Antibody Fv variants against a bacterial mRNA interferase

The target was a bacterial mRNA interferase: MVIQRGDVFWAELALATGSAPAGRRPVVVIQRDAINQSRFNSVVVVPLTSQIQHAHVSGNVLLHKNEANLPRPSVARATHVMVVDKSDLREKIGTLTRERLEEIVEAVCWVIGRGTITLPHELDTNEPWE

The starting Fv, with VH and VL each numbered sequentially, was: VH: QVQLQESGPGLVKPSETLSLTCTVSGFSIEGYLLHWVRQAPGKGLEWLGVIITEETTLYNTPFTSRLTISVDTSKNQFSLKLSSVTAADTAVYYCARYYFNGLSHWGQGTLVTVSS VL: EIVLTQSPDFQSVTPKEKVTITCRASQSVELALHWYQQKPDQSPKLLIKHVYTLASGIPSRFSGSGSGTDFTLTINSLEAEDAATYYCQQNYTSTFTFGQGTKLEIK

A model of the two together, with the target as the first chain:
Amino acid sequence: MVIQRGDVFWAELALATGSAPAGRRPVVVIQRDAINQSRFNSVVVVPLTSQIQHAHVSGNVLLHKNEANLPRPSVARATHVMVVDKSDLREKIGTLTRERLEEIVEAVCWVIGRGTITLPHELDTNEPWE
Amino acid sequence: QVQLQESGPGLVKPSETLSLTCTVSGFSIEGYLLHWVRQAPGKGLEWLGVIITEETTLYNTPFTSRLTISVDTSKNQFSLKLSSVTAADTAVYYCARYYFNGLSHWGQGTLVTVSS
Amino acid sequence: EIVLTQSPDFQSVTPKEKVTITCRASQSVELALHWYQQKPDQSPKLLIKHVYTLASGIPSRFSGSGSGTDFTLTINSLEAEDAATYYCQQNYTSTFTFGQGTKLEIK
Repeated sequence: MVIQRGDVFWAELALATGSAPAGRRPVVVIQRDAINQSRFNSVVVVPLTSQIQHAHVSGNVLLHKNEANLPRPSVARATHVMVVDKSDLREKIGTLTRERLEEIVEAVCWVIGRGTITLPHELDTNEPWE
Repeated sequence: QVQLQESGPGLVKPSETLSLTCTVSGFSIEGYLLHWVRQAPGKGLEWLGVIITEETTLYNTPFTSRLTISVDTSKNQFSLKLSSVTAADTAVYYCARYYFNGLSHWGQGTLVTVSS
Repeated sequence: EIVLTQSPDFQSVTPKEKVTITCRASQSVELALHWYQQKPDQSPKLLIKHVYTLASGIPSRFSGSGSGTDFTLTINSLEAEDAATYYCQQNYTSTFTFGQGTKLEIK
């Protein structure tokens, strides 16, 4: 199975507690191809949902019907970027355009804190385990 | 070049329907996420609603009974209809595109006055 | 509904000085807070998205900070062209809300 950056796959996500995504859903591969083509079994993905009423909320990117062969309008949820095994990727649905992929990657960069602002807390304190 | 342009009557009588059209160019209207925002004279910005897909719109709570947002993809236009208007609906009306995590592109705005 | 309250409503400012504008949310919006600039007789312009990220073409004298409920827009070394009304906006929820605006005028 060939996995390329920007590909959209059906994936089987294990059950999770809390707000983590679970179940069968499309995912977008955002991992660079040098790693996709390696012996590593892991892939960095962004899960999709068909719950589109929140498409304009921060961290979400709307993908329209038939974009990358998607069967319905979908939302890429950058706040839920995750790692899956290559074996969890099932059928390939299609591939996003570079522009659309970059929109998702920008949202992920916002989530993980890459930006133009430095905000160190100089009095950060650690609580020991006990 | 991305452009949005509002058009419609500048004067509407009380109790009638305010109807505006936004014509877009430089991007595919089928990407949607097209918003209406208004600004009463001398006041701040008020979000009215968004069209997410041809079949899915969301409206700000005060407007749910009076507001309709729709799209005509063959004309590259999306529209606003606000029924039963009063003087409180006098405002500059803007259309705007949500793209790359923000309302990145705005029309020039059109003033609509509600007056008898 | 998430209410955004800006302070001050109005500020008379001197060129080259540092200016701060605050925005307080009625509940946490995490980092889903954005700033817009509106010059007289113009449409709003996206200034900062997600608290910290300058929109394309925005000068580096603009910066943002905060998280949760308390946010600040800073203009380092004000220029005359920065005379405008500034709005914060949240999209943590599906209903967008704007602050009431802060008007900056040059002394």

All structures and binding outcomes described here were predicted by computation, and none was measured.

1. The first trial changed VL phenylalanine 96 to isoleucine, in CDR-L3, and predicted binding stayed about the same. Both side chains packed against target His56, although VH Val50 lost its contact with that histidine. An aliphatic group apparently served about as well as the plain ring. The starting design remained the parent sequence, the running best on which edits were made.

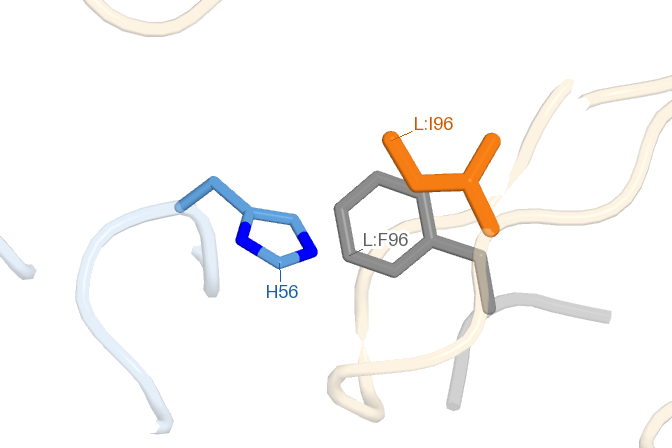
VL phenylalanine 96 to isoleucine beside target His56, with the old side chain in gray, the new one in orange and the target in blue. In every panel, a dashed line is a polar contact in that particular model; some don't hold up in repeat predictions, and the text doesn't count them.

2. Changing VL phenylalanine 96 to tyrosine was computed to be favorable. The ring still lay against target His56, and the added hydroxyl formed a hydrogen bond to that residue's backbone. Among other shifts, VH Leu33 gained contact with the histidine while VH Tyr98 lost it. Satisfying a backbone polar group without giving up packing probably explained the gain, and the edit entered the parent sequence.

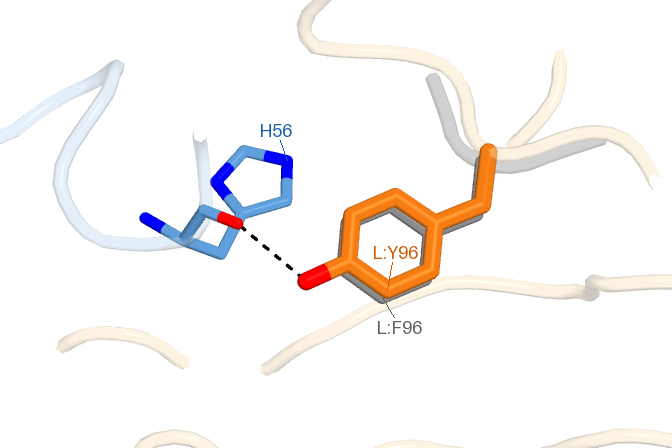
VL phenylalanine 96 to tyrosine, with target His56.

3. Two CDR-H3 edits came together, VH asparagine 101 to glutamine and VH glycine 102 to alanine, and the modelled interface improved. VH Asn101 had hydrogen-bonded to target Glu106. Glutamine, one methylene longer, bonded instead to the backbone of target Gly59 and Asn60 while still touching target Ala107. VH residue 102 made no lasting target contact in either form, though alanine could have restrained the loop. Neither edit was tested alone, and both were carried forward.

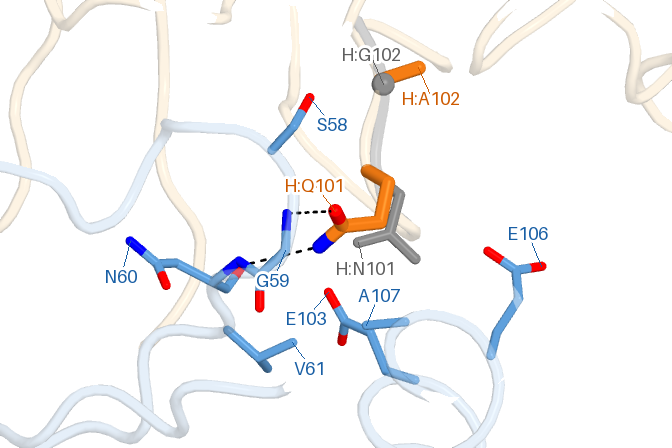
VH asparagine 101 to glutamine and glycine 102 to alanine, near target Gly59, Asn60, Glu106 and Ala107.

4. The edit of VL serine 94 to glycine, in CDR-L3, was computed to be roughly neutral. Removing the hydroxyl removed a hydrogen bond to target His54, but the backbone bond to target His56 survived. The side-chain bond therefore seemed to be worth little, as often happens when water can take its place. The parent sequence kept serine.

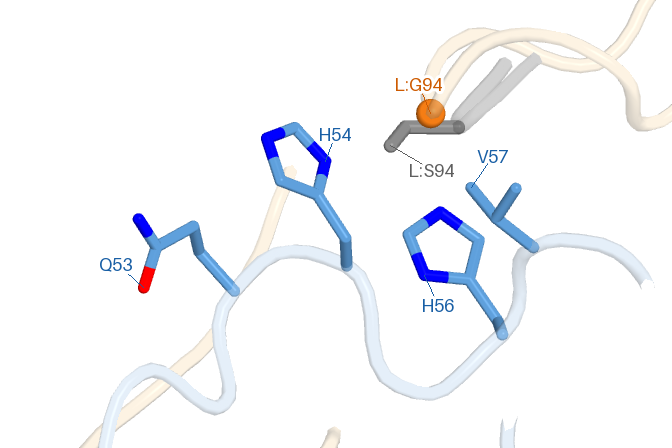
VL serine 94 to glycine, with target Gln53, His54, His56 and Val57.

5. With VL lysine 49 to valine and VL tyrosine 96 to glutamine, the design was predicted to bind worse. The lysine, a framework residue, had formed a salt bridge with target Glu106, whereas the short, uncharged valine made no persistent contact. Glutamine preserved both the packing against target His56 and the bond to its backbone. This pointed toward the lost salt bridge, but loss of the aromatic ring could also have mattered. Neither edit was kept.

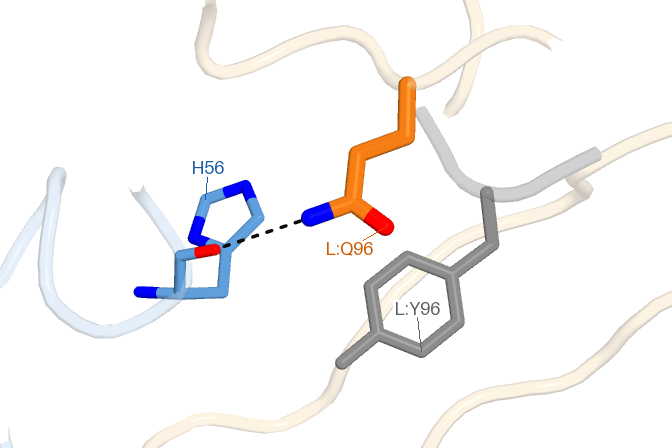
VL tyrosine 96 to glutamine, beside target His56.

6. This trial combined VH valine 50 to alanine, in CDR-H2, with VH glutamine 101 to tyrosine, and the design was far less likely to bind, by the model. In the parent sequence, the valine rested against target His56 and the glutamine bonded to the backbone of target Gly59 and Asn60. The variant could not be placed reliably on the target, so its contacts were unknown. A gap left by alanine and crowding by tyrosine were both possible causes. The pair was discarded.

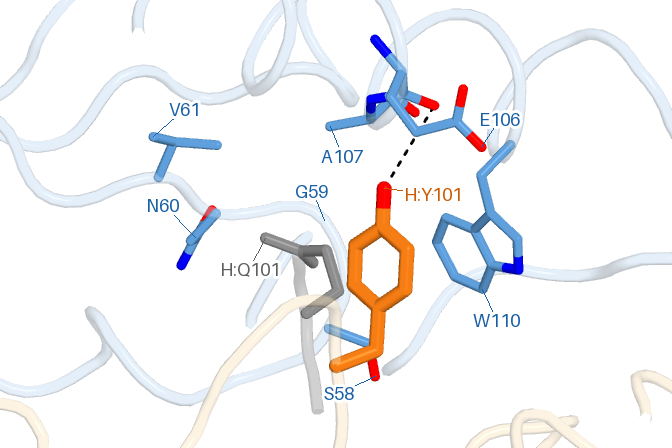
VH glutamine 101 to tyrosine, with target Ser58 through Val61, Glu106, Ala107 and Trp110.

7. Changing VH leucine 33 to phenylalanine, in CDR-H1, was expected to hurt. Both residues touched target Ala55, His56 and Leu62, so the larger ring found no new partner, and VH Gln101 lost its packing against target Gly59. The site may have had too little room for a rigid aromatic group. Leucine stayed in the parent sequence.

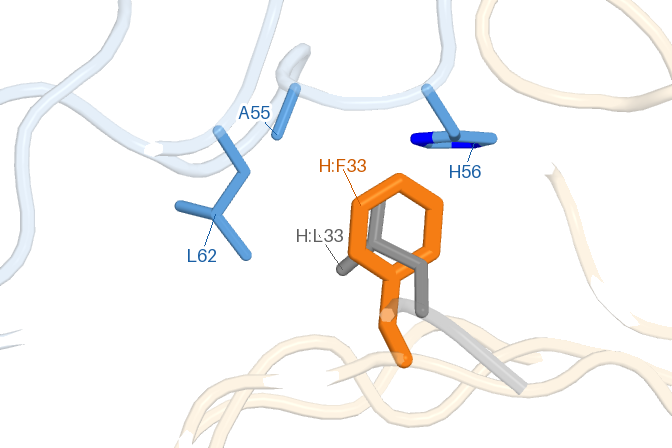
VH leucine 33 to phenylalanine, among target Ala55, His56 and Leu62.

8. After the edit of VL histidine 50 to isoleucine, in CDR-L2, the modelled interface deteriorated. Histidine had both hydrogen-bonded to target Ser58 and packed against it and target Trp110. Isoleucine retained only the tryptophan contact. VL His34 picked up a bond to the serine, but VH Gln101 lost its bond to the backbone of target Asn60. The position appeared to suit a ring that was also polar, and the edit was dropped.

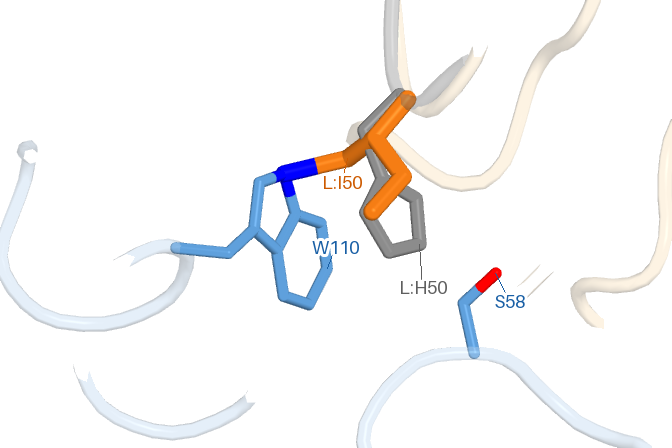
VL histidine 50 to isoleucine near target Ser58 and Trp110, with the old binder superimposed on the new pose.

9. The edit of VL threonine 93 to serine, in CDR-L3, made little difference to predicted binding. Either residue only grazed target Val57, so the deleted methyl group presumably had little to do at the interface. The parent sequence was unchanged.

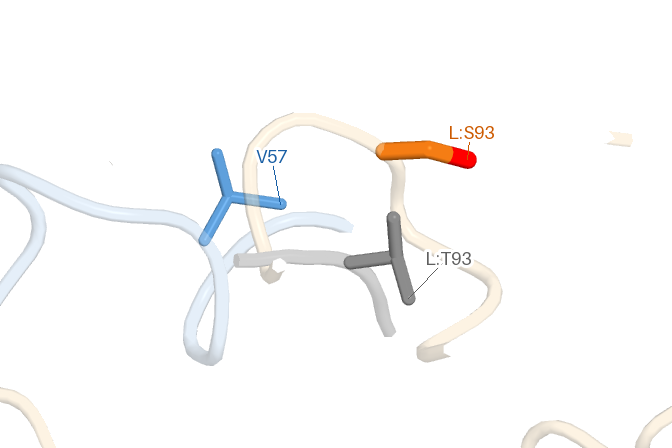
VL threonine 93 to serine, beside target Val57.

10. Pairing VH tyrosine 99 to phenylalanine with VL tyrosine 96 to leucine left the design about as likely to bind, by the model. In CDR-H3, phenylalanine lost the hydrogen bond to target Glu99 but packed against both that residue and target Glu103. Leucine still touched target His56 without bonding to its backbone, and VH Tyr98 now made such a bond instead. That replacement may have offset the loss of the VL hydroxyl, though the paired edits left this uncertain. Neither was adopted.

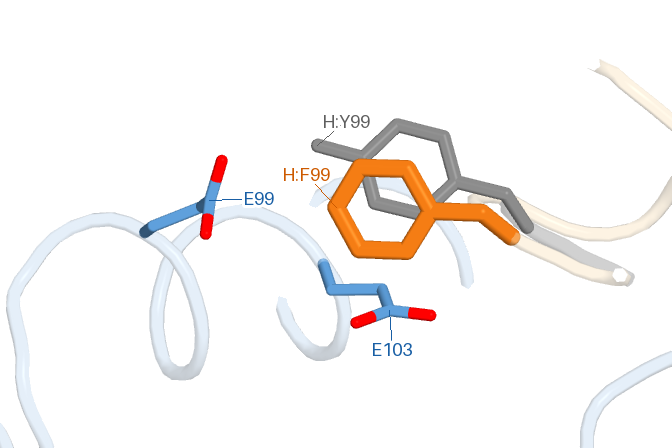
VH tyrosine 99 to phenylalanine, with target Glu99 and Glu103.

11. Changing VH tyrosine 32 to glutamine, in CDR-H1, was expected neither to help nor to hurt. Tyrosine had only brushed target Glu99, and glutamine had no consistent partner, so there was apparently little to lose. Elsewhere, VH Thr56 lost contact with target Ile52. The parent sequence retained tyrosine.

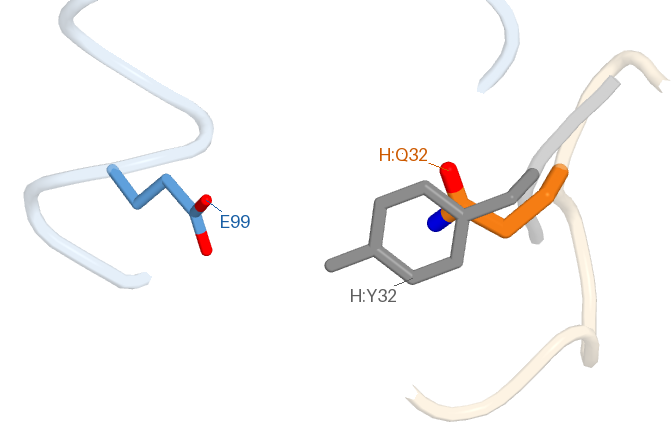
VH tyrosine 32 to glutamine, near target Glu99.

12. With VL asparagine 91 to proline, in CDR-L3, the design was predicted to bind better. The asparagine side chain had bonded to target Ser58 and the backbone of target His56. Proline gave up those bonds but kept the backbone-to-backbone bond with the serine, and its backbone also bonded to the serine's side chain. VH Tyr98 gained a bond to the backbone of target Asn60. Because proline restricts backbone rotation, it may have held the loop in a suitable shape. The edit joined the parent sequence.

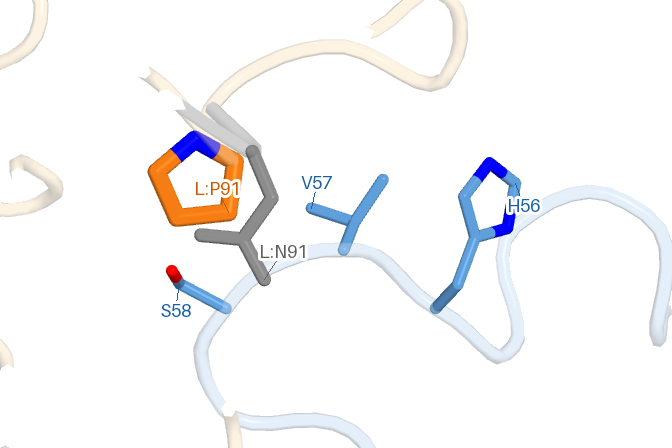
VL asparagine 91 to proline, with target His56, Val57 and Ser58.

13. The edit of VH isoleucine 52 to threonine, in CDR-H2, was computed to be unfavorable. Isoleucine had nestled against target Ile52, Gln53 and Leu62, whereas threonine scarcely reached the two aliphatic residues. Although also branched, threonine is smaller and more polar, and it probably covered this hydrophobic patch poorly. It was not retained.

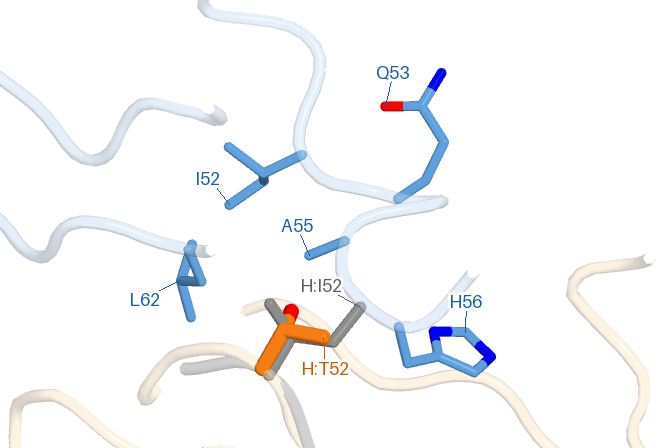
VH isoleucine 52 to threonine, facing target Ile52, Gln53, Ala55, His56 and Leu62.

14. Changing VH phenylalanine 100 to arginine, in CDR-H3, left predicted binding about level. The ring had lain along target Glu102, Glu103 and Glu106, on an acidic helix. Arginine kept the contact with target Glu103 and formed a salt bridge with target Glu106, but the remaining packing went, as did the bond from VH Tyr98 to target Asn60. Those losses and the cost of stripping water from charged groups may have cancelled the attraction. The parent sequence kept phenylalanine.

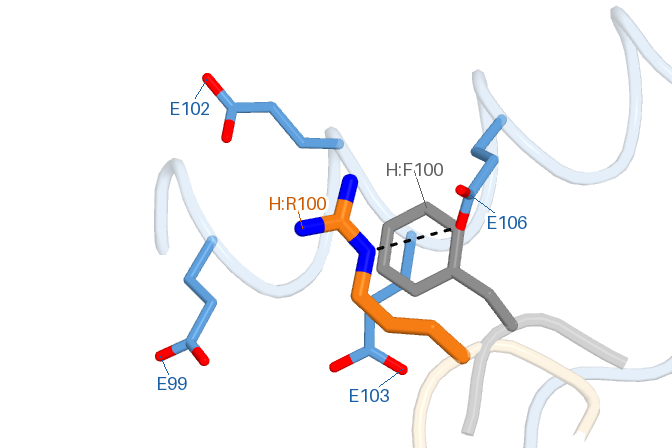
VH phenylalanine 100 to arginine, alongside target Glu99, Glu102, Glu103 and Glu106.

15. The edit of VL proline 91 to isoleucine made the design less likely to bind, by the model. Isoleucine touched target Ser58, but the backbone hydrogen bonds to that serine disappeared, along with the bond from VH Tyr98 to target Asn60. This supported the idea that backbone geometry mattered more here than hydrophobic bulk. Proline remained.

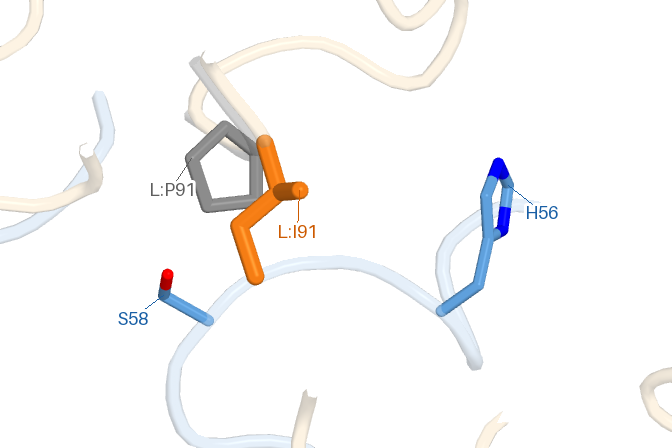
VL proline 91 to isoleucine, with target His56 and Ser58.

16. Changing VH leucine 33 to isoleucine was computed to have little effect. In the current parent sequence, leucine touched target Ala55 and Leu62, and isoleucine reached target His56 as well. Rearranging the same nonpolar volume seemed to offer no advantage despite the extra contact, and the edit was not carried forward.

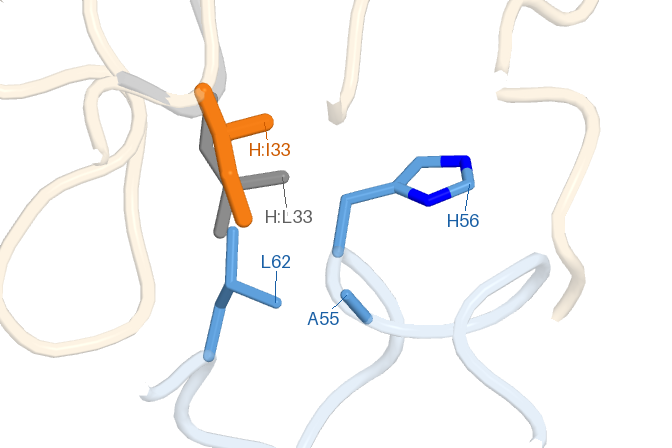
VH leucine 33 to isoleucine, among target Ala55, His56 and Leu62.

17. With VH leucine 33 to proline, the modelled interface improved. Proline touched target Ala55, His56 and Leu62, just as phenylalanine and isoleucine had, so those contacts alone did not explain the result. Nearby, however, the backbone of VH Gly31 bonded to target Arg100, and VH Tyr32 packed against the same arginine. VH Tyr98 also gained a bond to the backbone of target Val57. The compact ring may have settled CDR-H1 into a shape that brought its neighbors into play, and the edit was kept.

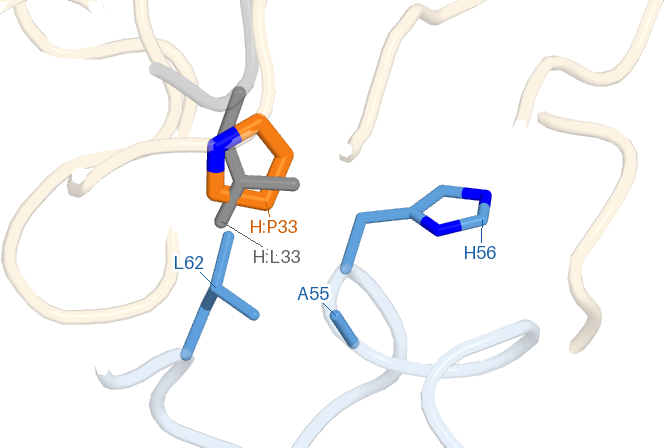
VH leucine 33 to proline, among target Ala55, His56 and Leu62.

The best design was that of trial 17, which carried VH Pro33, Gln101 and Ala102 with VL Pro91 and Tyr96 and was predicted to bind far better than the start. Its sequence was: VH: QVQLQESGPGLVKPSETLSLTCTVSGFSIEGYPLHWVRQAPGKGLEWLGVIITEETTLYNTPFTSRLTISVDTSKNQFSLKLSSVTAADTAVYYCARYYFQALSHWGQGTLVTVSS VL: EIVLTQSPDFQSVTPKEKVTITCRASQSVELALHWYQQKPDQSPKLLIKHVYTLASGIPSRFSGSGSGTDFTLTINSLEAEDAATYYCQQPYTSTYTFGQGTKLEIK

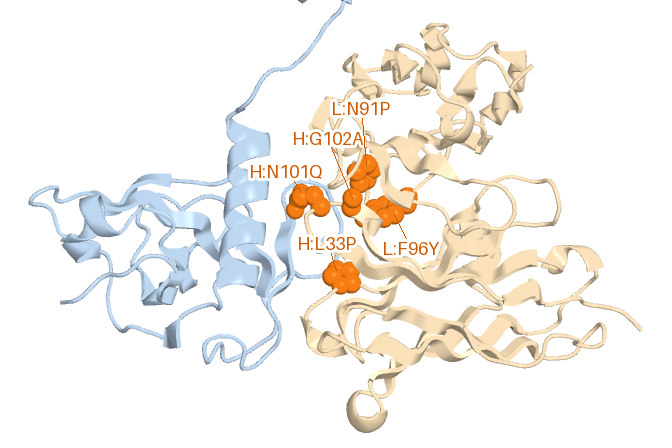
The whole final complex, with the target in pale blue, the binder in pale orange and side chains that differ from the start as orange spheres.

Taken together, the predictions favored a binder that enclosed target His56 and hydrogen-bonded to the target backbone from there to Asn60. VL position 96 did best with tyrosine, which offered both packing and a hydroxyl, although leucine was tolerated in one paired trial. VH Tyr98 and Gln101 supplied further bonds to that backbone, the glutamine having been favored together with VH Ala102. Proline was preferred at VH 33 and VL 91, probably for the loop shapes it supported.

Around that core, the predictions favored a sizeable hydrophobic side chain at VH 52 against target Ile52 and Leu62, and a polar ring at VL 50 against target Ser58 and Trp110. The acidic helix was met by aromatic residues at VH 99 and 100 and by VL Lys49, whose positive charge seemed worth keeping, whereas arginine at VH 100 brought no predicted gain. The predictions disfavored a bulky aromatic at VH 33, a small polar residue at VH 52, and isoleucine at VL 50 or 91. They weighed most heavily against combining alanine at VH 50 with tyrosine at VH 101.